Substitutions in a minibinder against an elapid protein phosphatase

The binder covered a surface of a protein-serine/threonine phosphatase from Elapidae made up of an exposed strand, the helices beside it and a loop rich in aromatic side chains. All complexes described here were modelled, so every structure and every binding outcome is a prediction and not a measurement.

Target sequence: VRYILNVTREIDNFFPGVFEYHNIRVYDEEATDLLAYWNDTYKFISKAKKNGSKCLVHCKMGVSRSASTVIAYAMKEYGWNLDRAYDYVKERRSVTKPNPSFMRQLEEYQGILLAR

Starting binder, 75 residues: MKLIATVKEEDFDYSKYSFFLMVPLDEDDEPDFAGSPAKGDEGGWFVVLEEDEDTLEIFEVSEEEALEKLIELLN

Structure prediction before any mutation:
Amino acid sequence: VRYILNVTREIDNFFPGVFEYHNIRVYDEEATDLLAYWNDTYKFISKAKKNGSKCLVHCKMGVSRSASTVIAYAMKEYGWNLDRAYDYVKERRSVTKPNPSFMRQLEEYQGILLAR
Amino acid sequence: MKLIATVKEEDFDYSKYSFFLMVPLDEDDEPDFAGSPAKGDEGGWFVVLEEDEDTLEIFEVSEEEALEKLIELLN
Repeated sequence: VRYILNVTREIDNFFPGVFEYHNIRVYDEEATDLLAYWNDTYKFISKAKKNGSKCLVHCKMGVSRSASTVIAYAMKEYGWNLDRAYDYVKERRSVTKPNPSFMRQLEEYQGILLAR
Repeated sequence: MKLIATVKEEDFDYSKYSFFLMVPLDEDDEPDFAGSPAKGDEGGWFVVLEEDEDTLEIFEVSEEEALEKLIELLN
């Protein structure tokens, strides 16, 4: 089984009979609370890894919602601070540019992960 | 697949496409964002490749080719 995490409200799942989808139906807006979903997205991505599969994360432009989700995953899974996780994703997807609210949410997530 | 445009990255309108990002299996894996398919908002499937540091090539691909690429990325 192959896994896609769709982090959009506006984009349909393109291949629903081929991939197992998980949907986080949010817009790329300052008011969007992505942090509320990052434990859920972590569980889905971890499910893919546990089954020996990679996971694709999808959004409209691939620069904000999906990038923020991958950064958050890397912070929790690899124990990376935000700067390291951001640089990792940015080096591999140069257009990565989470909106300012998502960057603040990532900073908050970092604090949550450190507090354990 | 058919080359349809070459553009500077700064001029590329990302808002017209939906992209996929690969999550690595471990910290040593290199996620492959190059060659990831993109779905055009007005239809069609595309692959956007970096020609050099600031230049992108846009290729049109069939839906079957896009699906095959997505499956390949997940293997």

At the outset, the binder's second strand paired with the target strand around Val57 and Cys59. The following binder loop reached target Tyr78, Trp80 and Tyr88, while the binder's final helix lay across target Phe15, Phe19 and Leu56. Each trial made substitutions in the incumbent, the best design so far, and was compared with it.

Trial 1. Changing tyrosine 14 to leucine, glutamate 27 to tyrosine and leucine 74 to glutamate was computed to be unfavorable. Binder Tyr14 had rested on target Met61 and Val95, Glu27 on target Trp80, and helix residue Leu74 on a patch including target Phe19 and Leu56. The variant could not be docked reliably, leaving the cause unclear, and the starting design remained the incumbent.

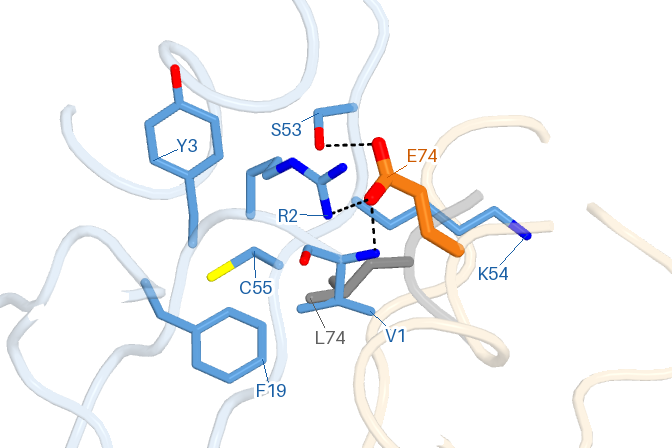
Leucine 74 to glutamate near target Arg2, Phe19 and Lys54, with the old side chain gray, the new one orange and target residues blue. Here and below, any dashes link polar atoms that lie close in one sampled model; the discussion ignores those that don't recur across predictions.

Trial 2. With serine 18 to aspartate, proline 31 to serine and leucine 67 to lysine, the modelled interface held level. Binder Asp18, on the pairing strand, formed a salt bridge with target Lys60. However, Ser31 gave up the proline's packing against target Tyr88 and Arg92, and Lys67 kept target Phe15 and Val18 but lost Phe19. Gains and losses may have cancelled, and nothing was retained.

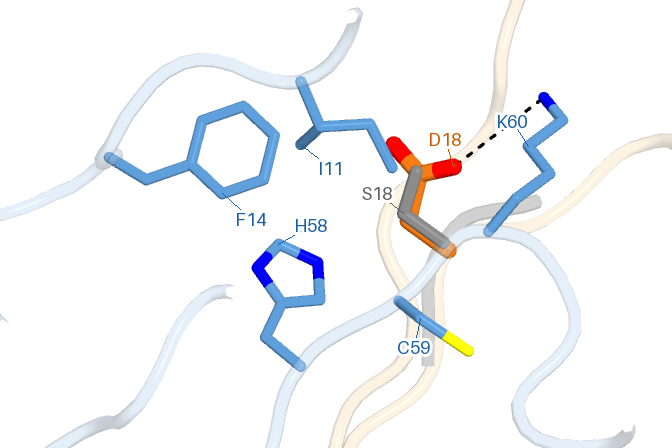
Serine 18 to aspartate beside target Ile11, His58 and Lys60.

Trial 3. Aspartate 26 to glutamate, glutamate 30 to proline and proline 31 to serine were together computed to be neutral. In this binder loop, residue 26 bonded to target Tyr78 through its backbone, which either side chain allowed. Residue 30 had only grazed the target, and Ser31 again shed the proline's packing. The incumbent stood.

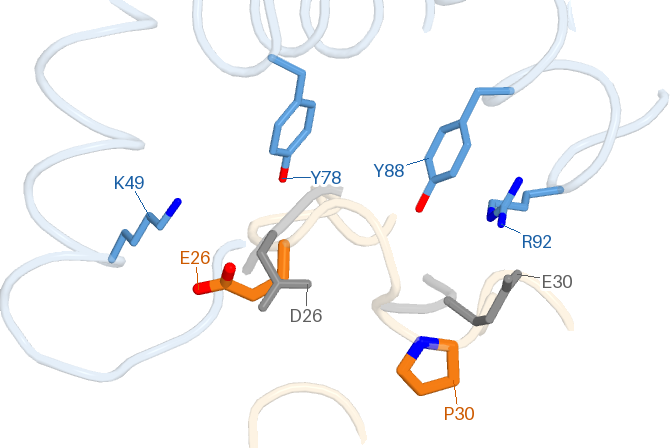
Aspartate 26 to glutamate and glutamate 30 to proline, with target Tyr78, Tyr88 and Arg92.

Trial 4. Phenylalanine 19 to tryptophan, leucine 21 to lysine and glutamate 30 to proline left the modelled interface about as good as before. Binder Trp19 shifted its backbone hydrogen bond from target Cys59 to Lys60. Lys21 lost the backbone pairing with target Val57 and brought a positive charge near target Arg93. The contacts did not explain why this cost so little, and the set was not kept.

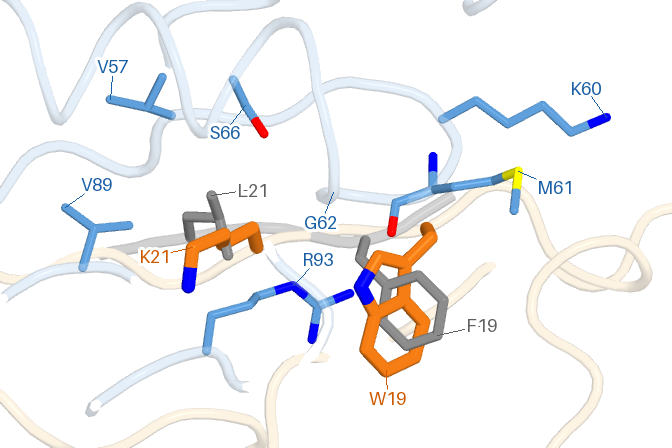
Leucine 21 to lysine and phenylalanine 19 to tryptophan near target Val57, Met61 and Arg93.

Trial 5. The single substitution of leucine 74 to serine was computed to be favorable. At the end of the binder helix, leucine had packed against target Arg2, Phe19, Lys54, Cys55 and Leu56. Serine still touched Leu56, but now hydrogen-bonded to Arg2 and made a backbone-to-backbone bond with Lys54. A small polar side chain probably let the helix end settle against the target's polar groups. This variant became the incumbent.

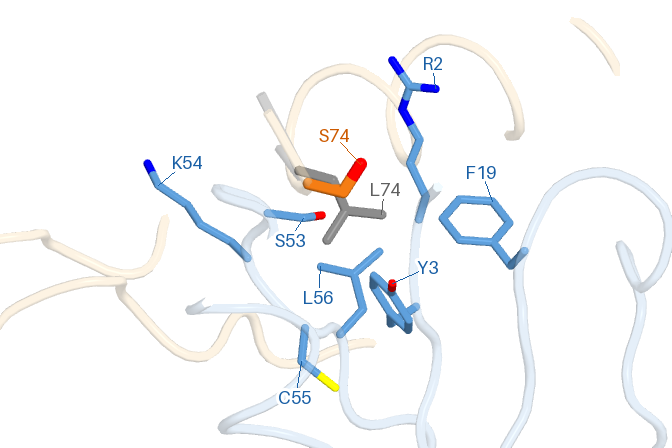
Leucine 74 to serine among target Arg2, Lys54 and Leu56.

Trial 6. After tyrosine 17 to valine, leucine 21 to glutamate and leucine 67 to methionine, the modelled interface deteriorated sharply. Binder Val17 lost the backbone bond to target Met61. Glu21 hydrogen-bonded to target Ser66 but gave up the leucine's packing there and on Arg93, while Met67 preserved the earlier contacts. A frayed strand or a partly buried carboxylate could have been responsible, and the set was rejected.

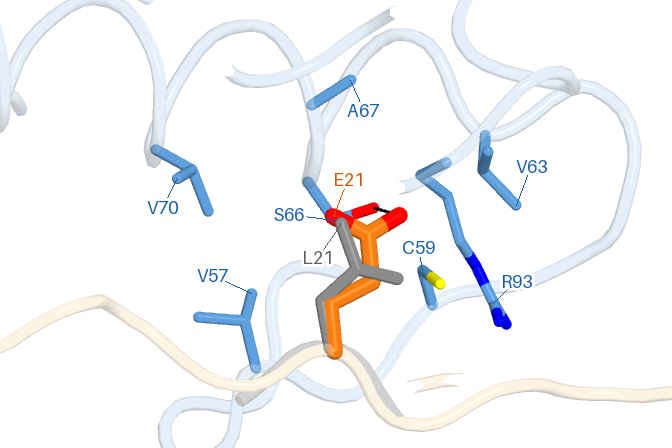
Leucine 21 to glutamate near target Val57, Ser66 and Arg93.

Trial 7. Phenylalanine 19 to tyrosine, leucine 21 to tyrosine and leucine 73 to tyrosine made little computed difference. Binder Tyr19 and Tyr21 kept their backbone bonds to target Cys59 and Val57, and Tyr21 lay against target Val70 and Arg93, suggesting room for a ring. Residue 73 remained peripheral. Binder Tyr17 lost its bond to target Met61 here too, so that loss alone probably did not explain trial 6. The incumbent was unchanged.

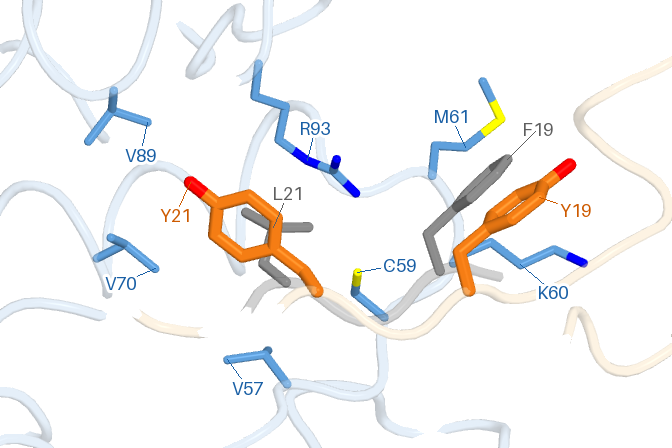
Leucine 21 to tyrosine and phenylalanine 19 to tyrosine, with target Val57, Cys59, Val70 and Arg93.

Trial 8. Methionine 22 to tryptophan was computed to be neutral. On the binder strand, methionine had touched target Lys54 and Leu56, whereas the larger ring touched only Lys54. Extra bulk apparently offered nothing here and was not adopted.

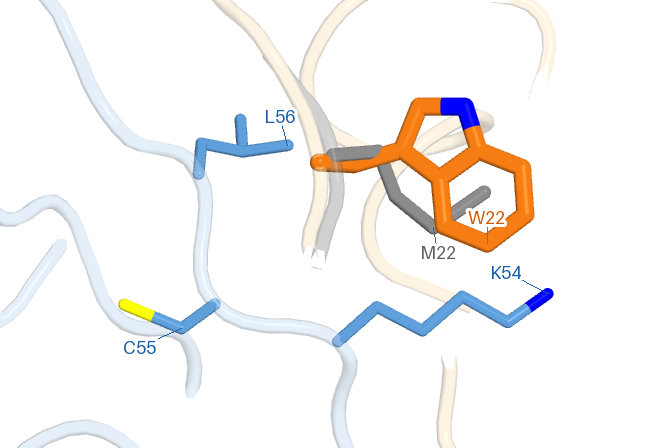
Methionine 22 to tryptophan beside target Lys54 and Leu56.

Trial 9. With leucine 67 to phenylalanine, the modelled interface neither improved nor deteriorated appreciably. The ring extended this helix residue's reach from target Phe15 and Val18 to Phe19, but neighboring binder Ile71 lost contact with Val18. Packing seemed to have been merely redistributed, and leucine stayed.

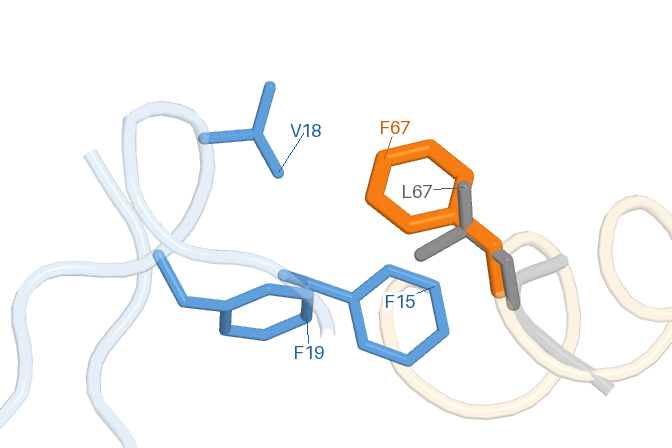
Leucine 67 to phenylalanine against target Phe15, Val18 and Phe19.

Trial 10. Glutamate 27 to proline, aspartate 32 to glutamate and glutamate 63 to histidine improved the modelled interface. Binder Pro27 lay on target Tyr78 and Trp80, and His63 on target Phe15, as their predecessors had; residue 32 still made no lasting contact. Binder Leu21 and Val23 gained target Val70, while the loop lost some packing on target Tyr88 and Arg92. Rings may have suited these aromatic surfaces better than carboxylates, but no substitution could be credited individually. All three entered the incumbent.

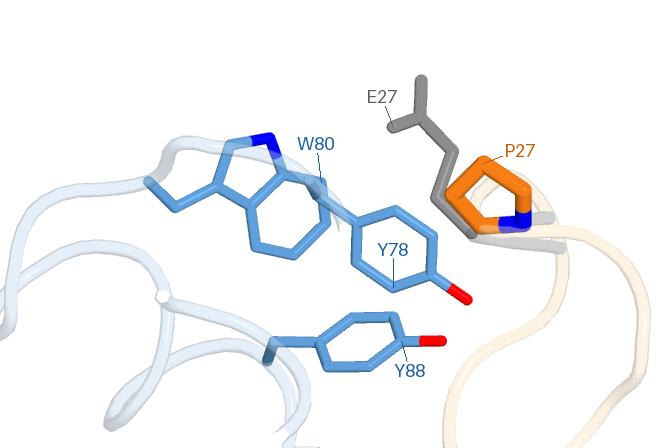
Glutamate 27 to proline near target Tyr78, Trp80 and Tyr88.

Trial 11. Lysine 39 to arginine had no clear computed effect. Both long, positively charged side chains lay against target Phe14 from the binder's third strand, so the exchange preserved the chemistry. It was not carried forward from this trial.

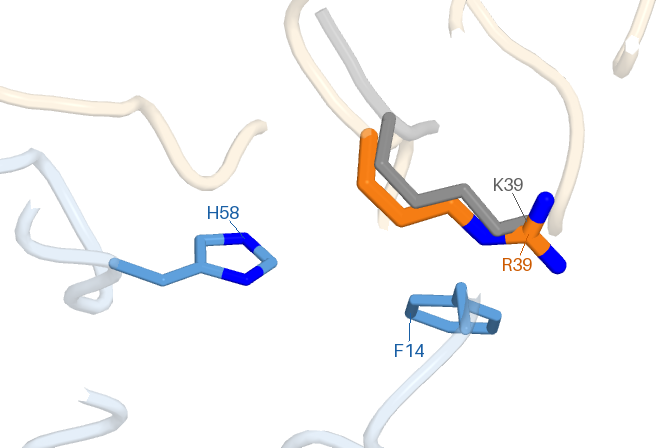
Lysine 39 to arginine beside target Phe14 and His58.

Trial 12. Leucine 21 to isoleucine, valine 23 to aspartate and aspartate 41 to glutamate were computed to be strongly unfavorable. No trustworthy binding arrangement emerged. Binder Leu21 had packed on target Ser66 and Val70, Val23 had nestled among target Ile45, Val70 and Tyr73, and Asp41 had formed a salt bridge with target Lys60. Placing a charge in the hydrophobic site of Val23 was a plausible but unisolated cause. The set was discarded.

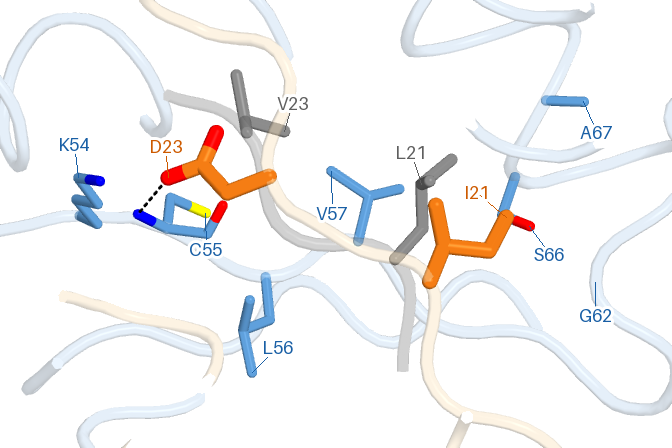
Leucine 21 to isoleucine and valine 23 to aspartate, with target Cys55, Val57 and Ser66.

Trial 13. With glutamate 30 to valine, histidine 63 to glutamate and serine 74 to leucine, the modelled interface deteriorated greatly. Binder Leu74 recovered its original packing but lost the hydrogen bonds to target Arg2, Ser53 and Lys54, and binder Asn75 also released Arg2. Val30 only skimmed the target, and Glu63 still touched target Phe15. The result agreed with trial 5, although the other substitutions may have contributed. The incumbent stayed.

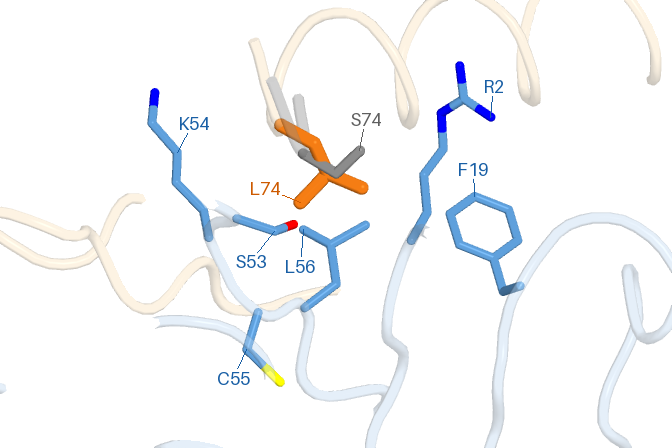
Serine 74 to leucine near target Arg2, Ser53 and Lys54.

Trial 14. Lysine 16 to glutamine, leucine 21 to glutamine and alanine 66 to glutamate proved highly unfavorable in the computation. The variant had no dependable placement on the target. Binder Lys16 and Ala66 had only brushed target Lys60 and Phe15, respectively, so suspicion fell on the better-packed Leu21. Yet lysine had been tolerated there in trial 4, so polarity alone was not a sufficient explanation. Nothing was kept.

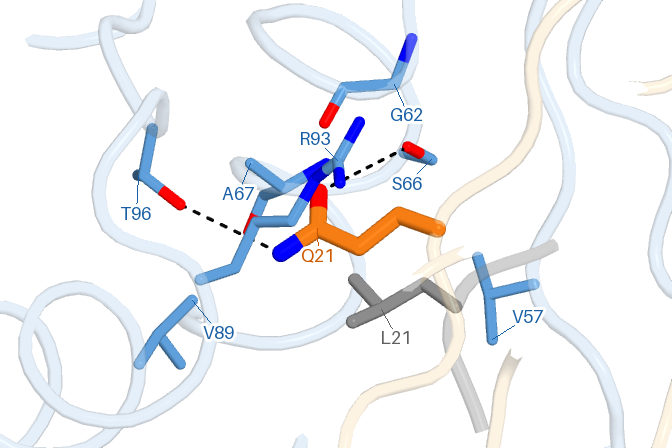
Leucine 21 to glutamine near target Val57, Ser66 and Arg93.

Trial 15. Glutamate 30 to proline, proline 31 to serine and serine 74 to leucine caused the modelled interface to deteriorate markedly. Binder Ser31 abandoned target Val70, Tyr88 and Val89, and Leu74 again traded hydrogen bonds for packing. The two loop substitutions had been tolerated in trial 3, on an earlier incumbent, which pointed to the loss of Ser74 as the likelier cause. The variant was dropped.

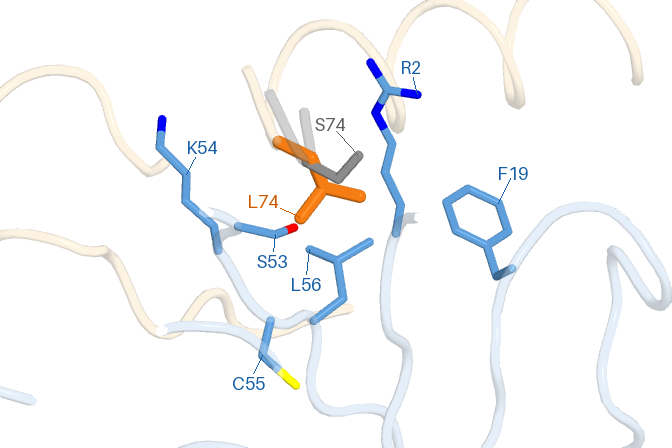
Serine 74 to leucine with target Arg2, Phe19, Lys54 and Leu56.

Trial 16. Methionine 22 to asparagine, proline 31 to serine and lysine 39 to arginine were computed to be favorable. Binder Asn22 kept target Lys54 but lost Leu56, and Arg39 stayed on target Phe14. As Ser31 withdrew, binder Phe33 took over target Val70 and Val89, and binder Asp29 gained a salt bridge with Lys54. Since Arg39 alone had been neutral, this loop rearrangement may have supplied the benefit. All three substitutions were retained.

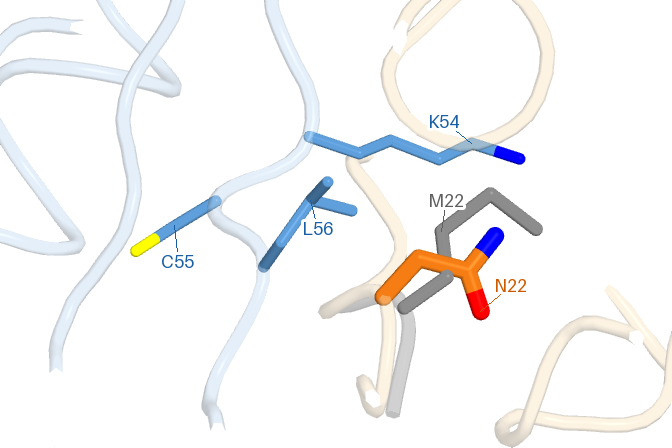
Methionine 22 to asparagine beside target Lys54, Cys55 and Leu56.

The design from trial 16 was the best overall, with a confidently modelled interface and a large predicted improvement over the start. It carried Asn22, Pro27, Ser31, Glu32, Arg39, His63 and Ser74.

Final binder: MKLIATVKEEDFDYSKYSFFLNVPLDPDDESEFAGSPARGDEGGWFVVLEEDEDTLEIFEVSHEEALEKLIELSN

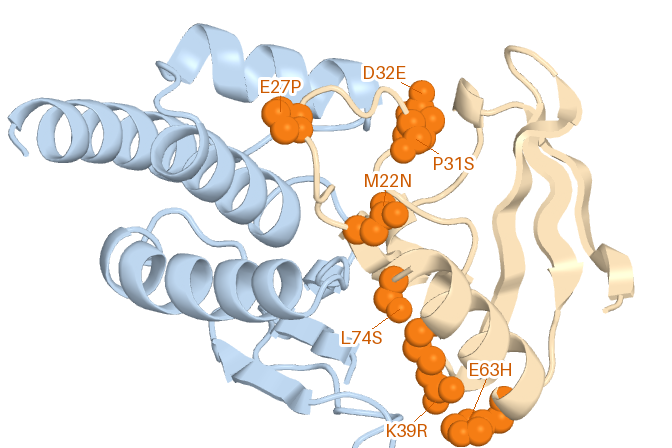
The final complex, with the target pale blue, the binder pale orange and side chains differing from the start as orange spheres.

Overall, the predictions favored a binder whose residues 17, 19, 21 and 23 paired through the backbone with target Met61, Cys59, Val57 and Cys55. They favored hydrophobic side chains along this stretch, with valine at 23 and leucine, or possibly tyrosine, at 21. Binder Phe20, Phe33, Trp45 and Leu70 supplied further packing and were never varied, while Leu67 or Phe67 covered target Phe15, Val18 and Phe19. At the rim, the best model placed binder Pro27 and His63 on aromatic surfaces, and Asp29 and Asp41 opposite target Lys54 and Lys60.

The clearest predicted preference was for a small hydrogen-bonding serine at binder position 74, facing target Arg2 and Lys54. The predictions argued against leucine there and found no benefit in extra bulk at 22 or 67. More tentatively, because these were only tried in combination, they argued against aspartate at 23 and against glutamate, glutamine or isoleucine at 21.